# Reading a nanobody interface, change by change

The starting design is a nanobody (VHH) that lays its CDR2 loop against a strand of its target, an SCP domain-containing protein from Deinococcus puniceus. All structures here, and all gains, losses and unchanged results, are estimated by computation rather than measured.

Target sequence: MPALPPVPAAAPSRAESELLALVNEFRTSGTLYGDASLRVGTCAAAFSPRPPLGSAAPLAAAAQSHANYLGFNPYSGHSEVGGRPYFTGIGPAERLQVAHLPNAFAGLWPHLAAWGETAAYGYPTARSVLAAWLASPLHCAVLMNPEMTHVGVAYMDSSAAINHHVWVQVFAAYH

Starting design: QVQLQESGGGLVQPGGSLRLSCAASGTTISRKPLGWYRQAPGKERELVASISRSGTLMYAESVEGRFTISRDNVKNTLYLQMNSLKPEDTAMYYCRDEITFSWGQGTQVTVSS

Modelled complex:
């Protein structure tokens, strides 16, 4: 599995660290805090272990940019509208390209084998948002995709935002 | 020169179906990340569906369960199967190369009685 070039990573928040840990627990063990009950009725009911995901600075940056957009604008899922605060790209592909502009990452962008994004708001904890995503077949399929190698996560909440408890995950397969 | 050409749009009643095609020339679409976008009157373009190099799919929540993106590497064509169409799906639909951000010309879909 190719490694990203060394770049100092910004420390994730406590909420972001918890989400990353839970995503990797579920991918590797099918449990959240040791509880397997969230496999029932999801894409993970016939569980097979997945490799844990590494963190990647460009994915975290793309996730944070979109989380900021979703917090301060009418909620738009995976899309953004140009000319609004925190706009970085109309879809995940542009936001990923922008996140890869630093020279350390620029050569990786055209060679991504896969990427995906999950987004939600209004879930006060990492466990609650992850449970919601696992209950959604398309989000579960992205989260459990065995081809993915790295993830970036973001949590955004602000008293000034119009949407609260915003969570974004950006997944990529670097091959 | 790479070109993307959409087709298959038209006028359809609510509840109907259409299948859009995006034919590529000057490149192959196998293993290319590609997307379908739409622009409704008075709105900006928004992502509808995408397919990664490896075939991983992503959909806007508004179309989940109704639309299916796929590609045929033999015909070098990307598809969007649209079922259970609603007036809110009325838009110009575009395909796009997600690496180069090259757009097709678009095909109009109109859902009305």
């Amino acid at each position: 599995m190719p490694a990203l070039p060394p770049v100092p990573a910004a420390a994730p928040s406590r909420a972001e660290s918890e989400l990353l840990a839970l995503v990797n627990e579920f991918r590797t063990s099918g449990t959240l805090y040791g509880d397997a009950s969230l496999r029932v009725g999801t894409c993970a009911a016939a569980f097979s272990p997945r490799p844990p995901l590494g963190s990647a600075a460009p994915l975290a940056a793309a996730a944070q940019s979109h989380a900021n957009y979703l917090g301060f604008n009418p909620y738009s899922g995976h899309s953004e509208v140009g000319g609004r605060p925190y706009f970085t790209g109309i879809g995940p592909a542009e936001r990923l390209q922008v996140a890869h502009l630093p020279n350390a990452f620029a050569g990786l962008w055209p060679h991504l084998a896969a990427w995906g994004e999950t987004a939600a708001y209004g879930y006060p904890t990492a466990r609650s948002v992850l449970a919601a995503w696992l209950a959604s077949p398309l989000h579960c399929a992205v989260l459990m995709n065995p081809e993915m190698t790295h993830v970036g996560v973001a949590y955004m909440d602000s008293s000034a935002a119009i949407n609260h408890h915003v969570w974004v995950q950006v997944f990529a397969a670097y091959h | 020169q790479v070109q993307l050409q959409e087709s298959g749009g038209g006028l359809v009643q609510p509840g109907g179906s259409l299948r859009l095609s995006c034919a590529a020339s000057g490149t192959t679409i196998s293993r290319k990340p590609l997307g379908w976008y739409r622009q409704a009157p008075g709105k900006e373009r928004e992502l509808v569906a995408s397919i990664s190099r490896s075939g991983t799919l992503m959909y806007a929540e508004s179309v989940e369960g109704r639309f299916t993106i796929s590609r045929d590497n033999v015909k070098n064509t990307l598809y969007l199967q649209m079922n259970s169409l609603k007036p809110e799906d009325t838009a110009m639909y575009y395909c796009r190369d997600e690496i180069t951000f090259s757009w097709g010309q678009g095909t109009q879909v109109t859902v009305s009685s």

Numbering runs sequentially along each chain, without an antibody scheme. CDR2 meets the target strand at A113 to E117, CDR3 rests on helices around target E94 and W109, and the framework reaches loops bearing target S79, V81 and I90. Residues below are the binder's unless assigned to the target. Each variant is built from and compared with the reference, the best design so far.

## 1. S54→A/F101→G

S54 hydrogen-bonds to target E147 and the A113 backbone, while F101 lies against target A93, E94 and Q97. What happens when both shrink?

The variant is a far poorer predicted binder. A54 only grazes target A113 and A114, and G101 makes no lasting contact. Losing the hydroxyl, the ring or both could be responsible.

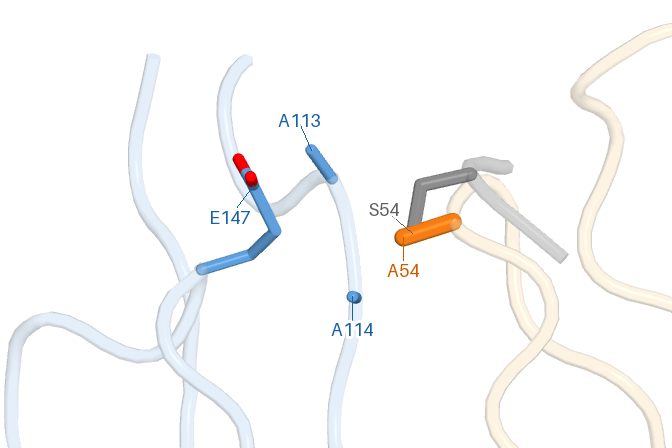
S54→A beside target A113, A114 and E147, with the old side chain gray, the new one orange and the target blue. Throughout, dashed lines are the polar contacts of just the one model drawn; the text goes by what most predictions agree on, which may be fewer bonds.

## 2. S54→A/L57→I/M58→Y

S54 bonds to target A113 and E147, L57 brushes target V142, and M58 nestles among target H78, P92, G116 and E117. How does this reworked CDR2 fare?

By the model, it is much less likely to bind. No reliable pose emerges, so contacts cannot show whether the hydroxyl lost at 54 or the new shapes at 57 and 58 matter more.

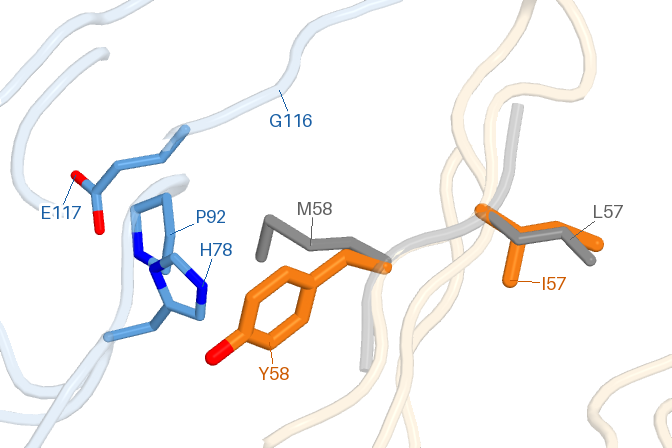
L57→I/M58→Y overlaid on the reference pose, near target H78, P92, G116 and E117.

## 3. E98→F/I99→T/F101→A

In CDR3, E98 touches target A93 and W115, I99 target W109 and P110, and F101 the target's E94 helix. Can the aromatic ring move from 101 to 98 while 99 turns polar?

The combination is predicted to be severely damaging. Its placement is uncertain; perhaps the new ring cannot replace the packing given up at 99 and 101.

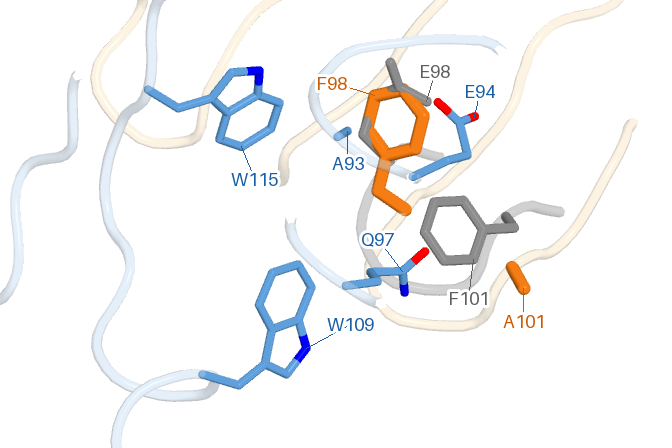
E98→F/F101→A with target A93, E94, Q97, W109 and W115.

## 4. T56→R/M58→S/Y59→M

T56 hydrogen-bonds to target N145, M58 sits by target H78 and P92, and Y59 leans on target L138. What does redistributing their bulk do?

The result is far inferior by the score and has no dependable pose. Serine may leave the methionine's space empty, or arginine may be too long for the threonine's site.

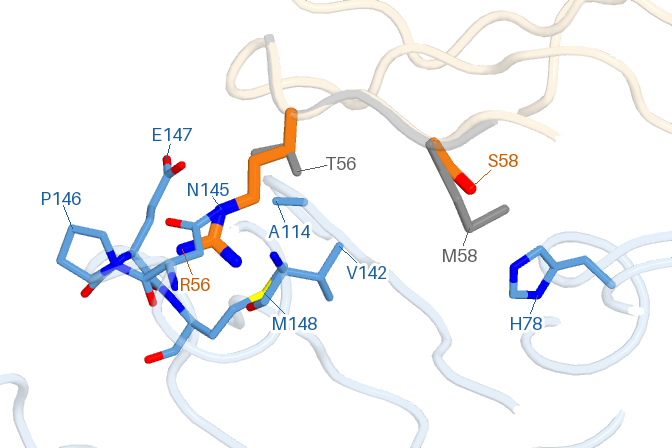
T56→R/M58→S overlaid on the reference pose, near target H78, N145 and E147.

## 5. P33→L/S52→M/E98→S

P33 rests on target W115, S52 on target A114, and E98 on target A93 and W115. What if the first two grow and the third shrinks?

Binding becomes much less likely, by the model, and the nanobody has no clear position. Larger side chains might hold it away from the target strand.

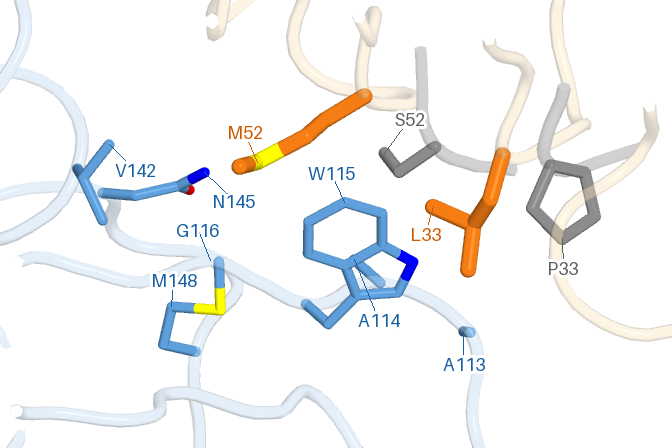
P33→L/S52→M beside target A113, A114, W115 and G116.

## 6. Y59→W/E98→W/F101→W

Y59 contacts target L138, while E98 and F101 both meet the target helix at A93. Do three tryptophans suit these sites?

They are predicted to be highly damaging together. With the pose unresolved, crowding by the large, rigid rings is only a plausible explanation.

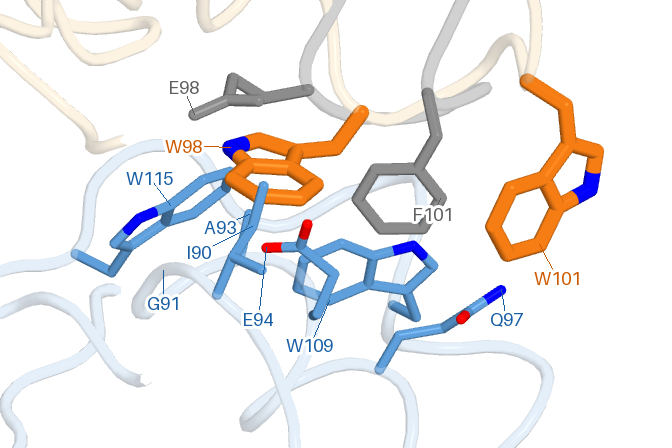
E98→W/F101→W overlaid on the reference pose, near target A93, E94, Q97 and W115.

## 7. P33→I/E98→D/I99→V

P33 and E98 share target W115, and I99 touches target W109 and P110. What follows from enlarging 33 and trimming a carbon from each of the others?

This is a poorer predicted binder, so the starting design remains the reference. I33 adds target L112 and A113, but D98 keeps only target A93 and V99 only target W109. In the framework, E44 leaves target V81 and L47 loses its backbone hydrogen bond to target S79. These losses seem to outweigh the local gain.

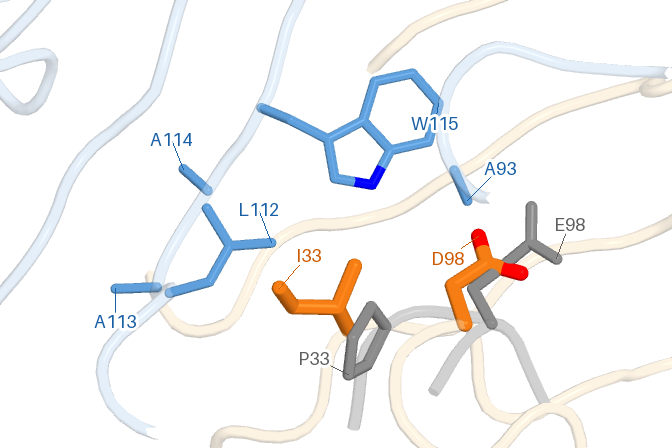
P33→I/E98→D with target A93, L112, A113 and W115.

## 8. L34→F/I99→M/F101→L

L34 has no stable target contact, I99 meets target W109 and P110, and F101 covers target A93, E94 and Q97. How do other hydrophobic residues compare?

The changes are predicted to be advantageous, and all three enter the reference. F34 still lacks a steady contact, M99 just brushes target Q97, and L101 rests on target E94. S52 gains packing against target W115, while T56 loses its bond to target N145. These contacts do not readily explain the gain; F34 might alter the nanobody's internal packing, but no change is isolated.

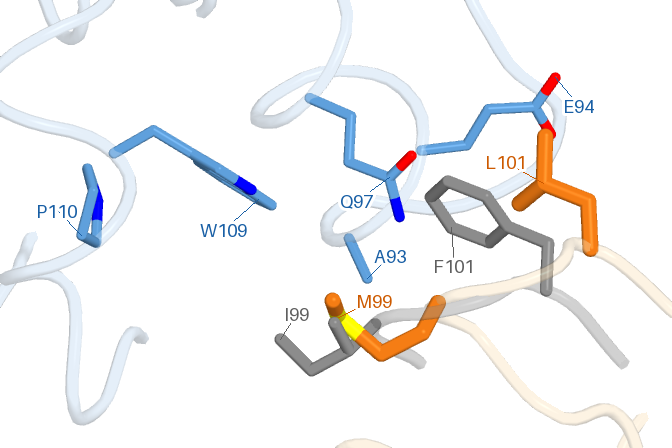
I99→M/F101→L with target A93, E94, Q97, W109 and P110.

## 9. S30→R/K32→R

Neither S30 nor K32, both in CDR1, consistently touches the target. Does arginine make a difference here?

The variant is superior by the score and becomes the reference. Neither arginine finds a steady target partner, so direct contacts leave the improvement unexplained.

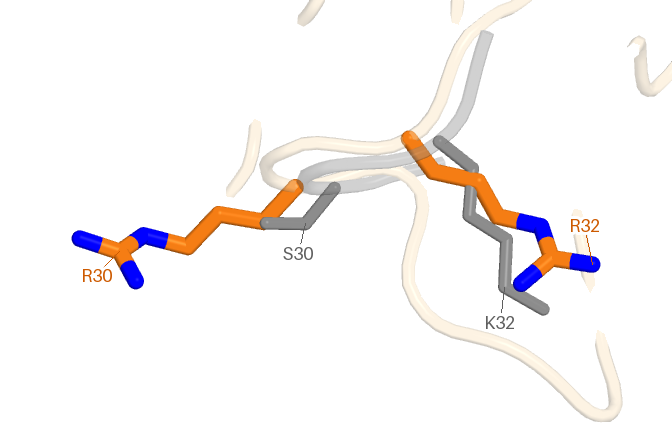
S30→R/K32→R, with no target residue near enough to draw.

## 10. S50→T/S52→A/M58→F

S50 grazes target W115. S52 bonds to the target A113 backbone and touches target A114 and W115, while M58 contacts target H78, P92 and E117. What does a more hydrophobic CDR2 bring?

It is more likely to bind, by the model, and these changes join the reference. T50 both packs against and hydrogen-bonds to target W115. A52 keeps the packing without the bond, and F58 adds target G116 to the methionine's contacts. A closer fit along the strand probably helps, though the credit cannot be divided.

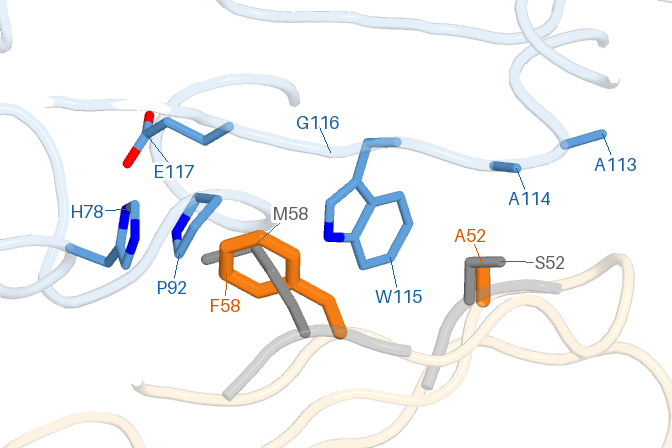
S52→A/M58→F with target H78, P92 and A113 to E117.

## 11. R53→Y/F58→I/Y59→N

R53 pairs backbone to backbone with target A113, F58 lies by target H78 and P92, and Y59 skims target L138. What if 53 gains a ring and the others lose theirs?

The design is far inferior by the score and cannot be placed reliably. Branched isoleucine may cover the site at 58 poorly, or tyrosine may disturb the pairing at 53.

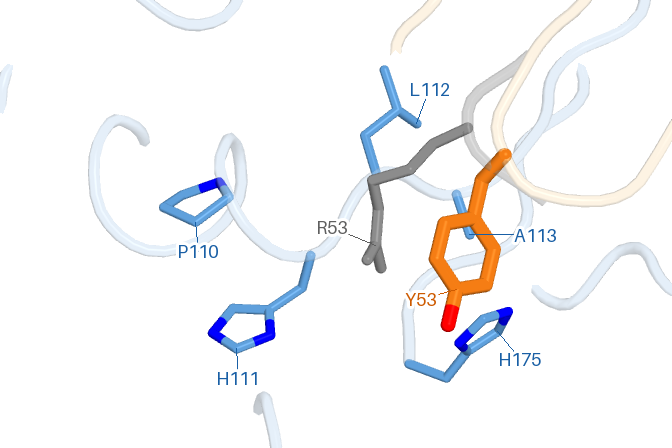
R53→Y overlaid on the reference pose, near target P110, H111, L112 and A113.

## 12. P33→R/T50→I/F58→L

P33 and T50 both engage target W115, and F58 spans target H78, P92, G116 and E117. Will this patch accept arginine and two aliphatic residues?

The set is predicted to be strongly damaging, with no trustworthy pose. Isoleucine lacks threonine's hydroxyl and arginine brings a long, charged chain, so either could upset the fit around target W115.

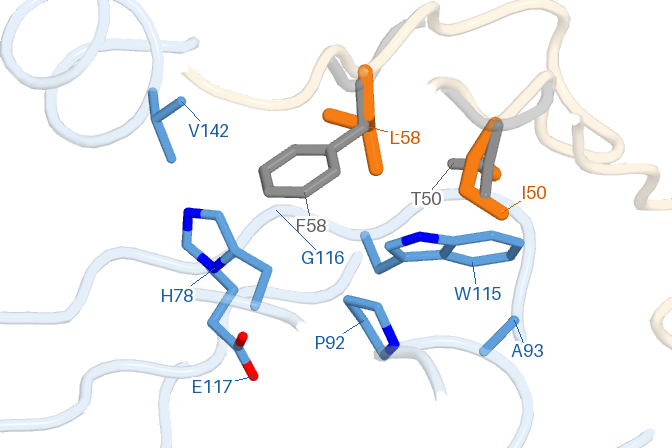
T50→I/F58→L overlaid on the reference pose, near target H78, P92 and W115.

## 13. S54→Y/F58→T/E98→V

S54 bonds to target A113 and E147, and F58 meets target H78 and P92. E98 touches target A93 and makes a backbone hydrogen bond with target Q97. Can the bulk shift toward 54?

This gives a much poorer predicted binder of uncertain orientation. Tyrosine may not fit the serine's close quarters, and threonine probably covers less than phenylalanine.

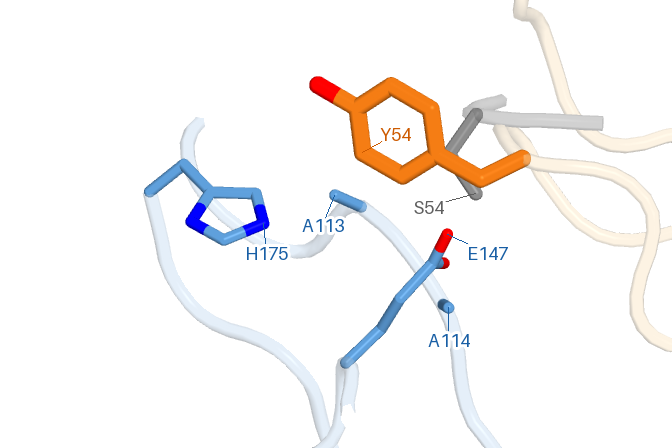
S54→Y beside target A113, A114, E147 and H175.

## 14. I51→S/T56→H/R96→Y

I51 brushes target W115, T56 now touches target A114 and bonds to target E147, and R96 forms a salt bridge with target E94. How replaceable are they?

By the model, this variant is far less likely to bind, and its contacts cannot be assigned. Tyrosine's inability to supply the positive charge may contribute, as may weaker internal packing at 51.

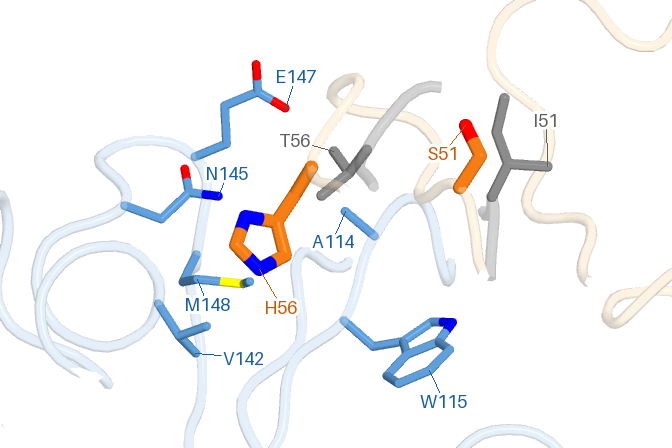
I51→S/T56→H with target A114, W115, N145 and E147.

## 15. T50→L/Y59→F/L101→A

T50 bonds to target W115, Y59 lightly meets target L138, and L101 rests on target E94. What comes of removing two hydroxyls and shortening 101?

By the score, the outcome is markedly inferior. No convincing pose forms, possibly because leucine is too large at 50 and its side chain cannot hydrogen-bond, or because alanine falls short of the target helix.

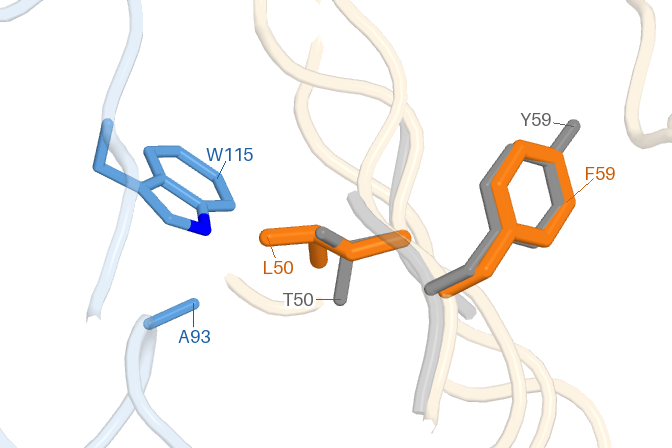
T50→L/Y59→F overlaid on the reference pose, near target A93 and W115.

## 16. I51→L/R96→Q/L101→I

I51 grazes target W115, while R96 pairs with target E94 and L101 lies against it. What do two isomer swaps and a neutral glutamine do?

They are predicted to be very damaging. L51 has no lasting contact and Q96 hardly reaches target A93 and E94, although I101 packs against both and target Q97. Y37 gains target G91 and E98 bonds to target W115, but P33 and A52 lose their packing on that tryptophan, and T50 its bond. The new contacts apparently cannot make up for these losses and the missing salt bridge.

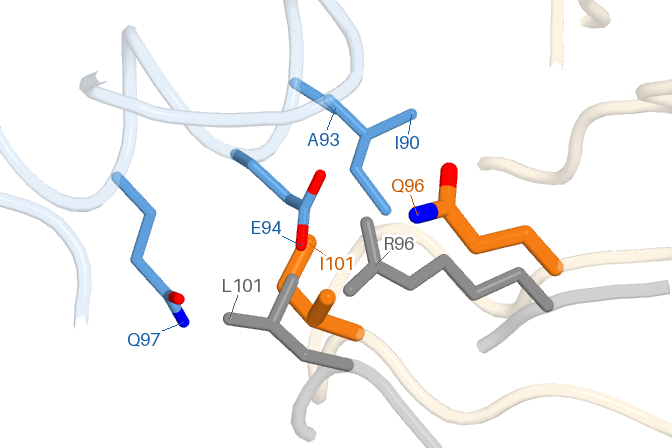
R96→Q/L101→I with target I90, A93, E94 and Q97.

## 17. S54→V/T56→V/R96→Q

S54 and T56 both hydrogen-bond to target E147, and R96 pairs with target E94. How do these acidic sites respond to valine and glutamine?

The variant is a far poorer predicted binder. V54 merely skims target A114, V56 skims target N145, and Q96 has no steady partner. Y37 gains target G91, but T50 loses its bond and A52 its packing at target W115, and E98 its bond to target Q97. Depriving both glutamates of these partners may loosen the wider interface.

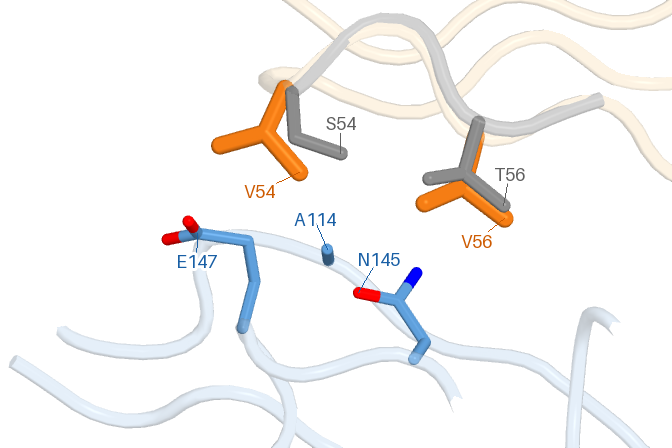
S54→V/T56→V near target A114, N145 and E147, with the reference overlaid on the variant's pose.

## 18. T50→L/A52→Y/R96→H

T50 and A52 sit against target W115, and R96 bridges to target E94. Is there room for larger residues on the strand, and can histidine stand in for arginine?

Binding is much less likely, by the model, and the pose is undetermined. Leucine and tyrosine may crowd the strand, while the shorter, mostly neutral histidine is unlikely to keep the salt bridge.

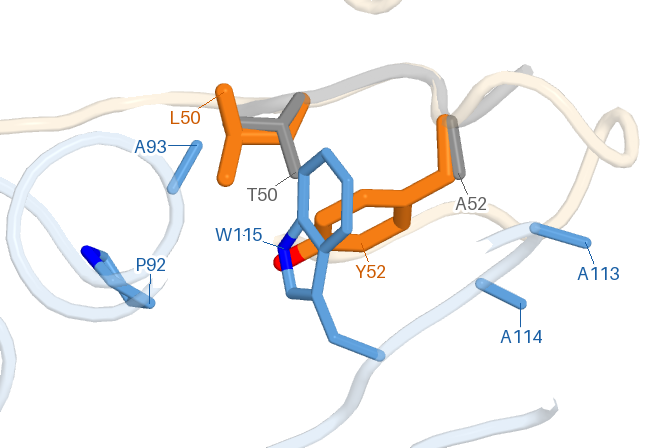
T50→L/A52→Y overlaid on the reference pose, near target P92, A93, A114 and W115.

## The final design and what the target wants

The best design is variant 10, carrying S30→R/K32→R/L34→F/S50→T/S52→A/M58→F/I99→M/F101→L. It is a far better predicted binder than the start, and its interface is modelled with confidence.

Final sequence: QVQLQESGGGLVQPGGSLRLSCAASGTTIRRRPFGWYRQAPGKERELVATIARSGTLFYAESVEGRFTISRDNVKNTLYLQMNSLKPEDTAMYYCRDEMTLSWGQGTQVTVSS

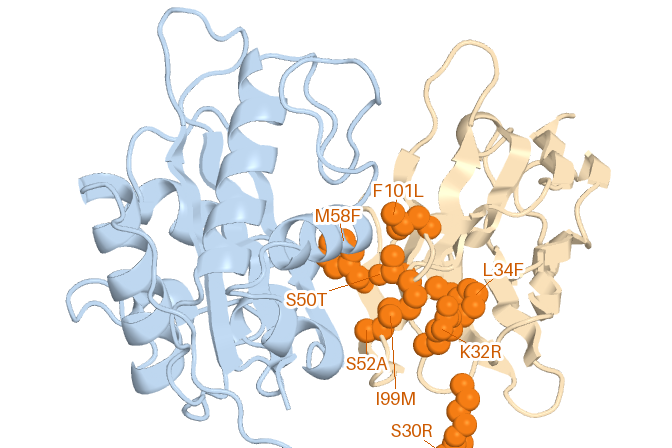
The final complex, with the target pale blue, the binder pale orange and side chains that differ from the start as orange spheres.

The predictions favor a close fit along the target strand. Compact P33, T50 and A52 surround target W115, with T50 supplying a hydrogen bond, and the backbones of R53 and S54 pair with target A113. The flat, nonpolar ring of F58 covers target H78, P92, G116 and E117.

They also favor partners for two target glutamates: small hydroxyl-bearing residues at 54 and 56 for E147, and arginine at 96 for E94. Around these, E98 and the medium-sized hydrophobic M99 and L101 meet the target helices, while framework Y37 and W103 cover target I90, L47 bonds to target S79, and E61 and E64 reach target L138. R30, R32 and F34 accompany predicted gains without steady target contacts.

The predictions argue against combinations that put bulky residues at 33, 50, 52 or 54, shrink 58, strip the hydroxyls facing target E147 or remove the charge at 96. Because every variant alters several positions, each single-residue preference remains an inference.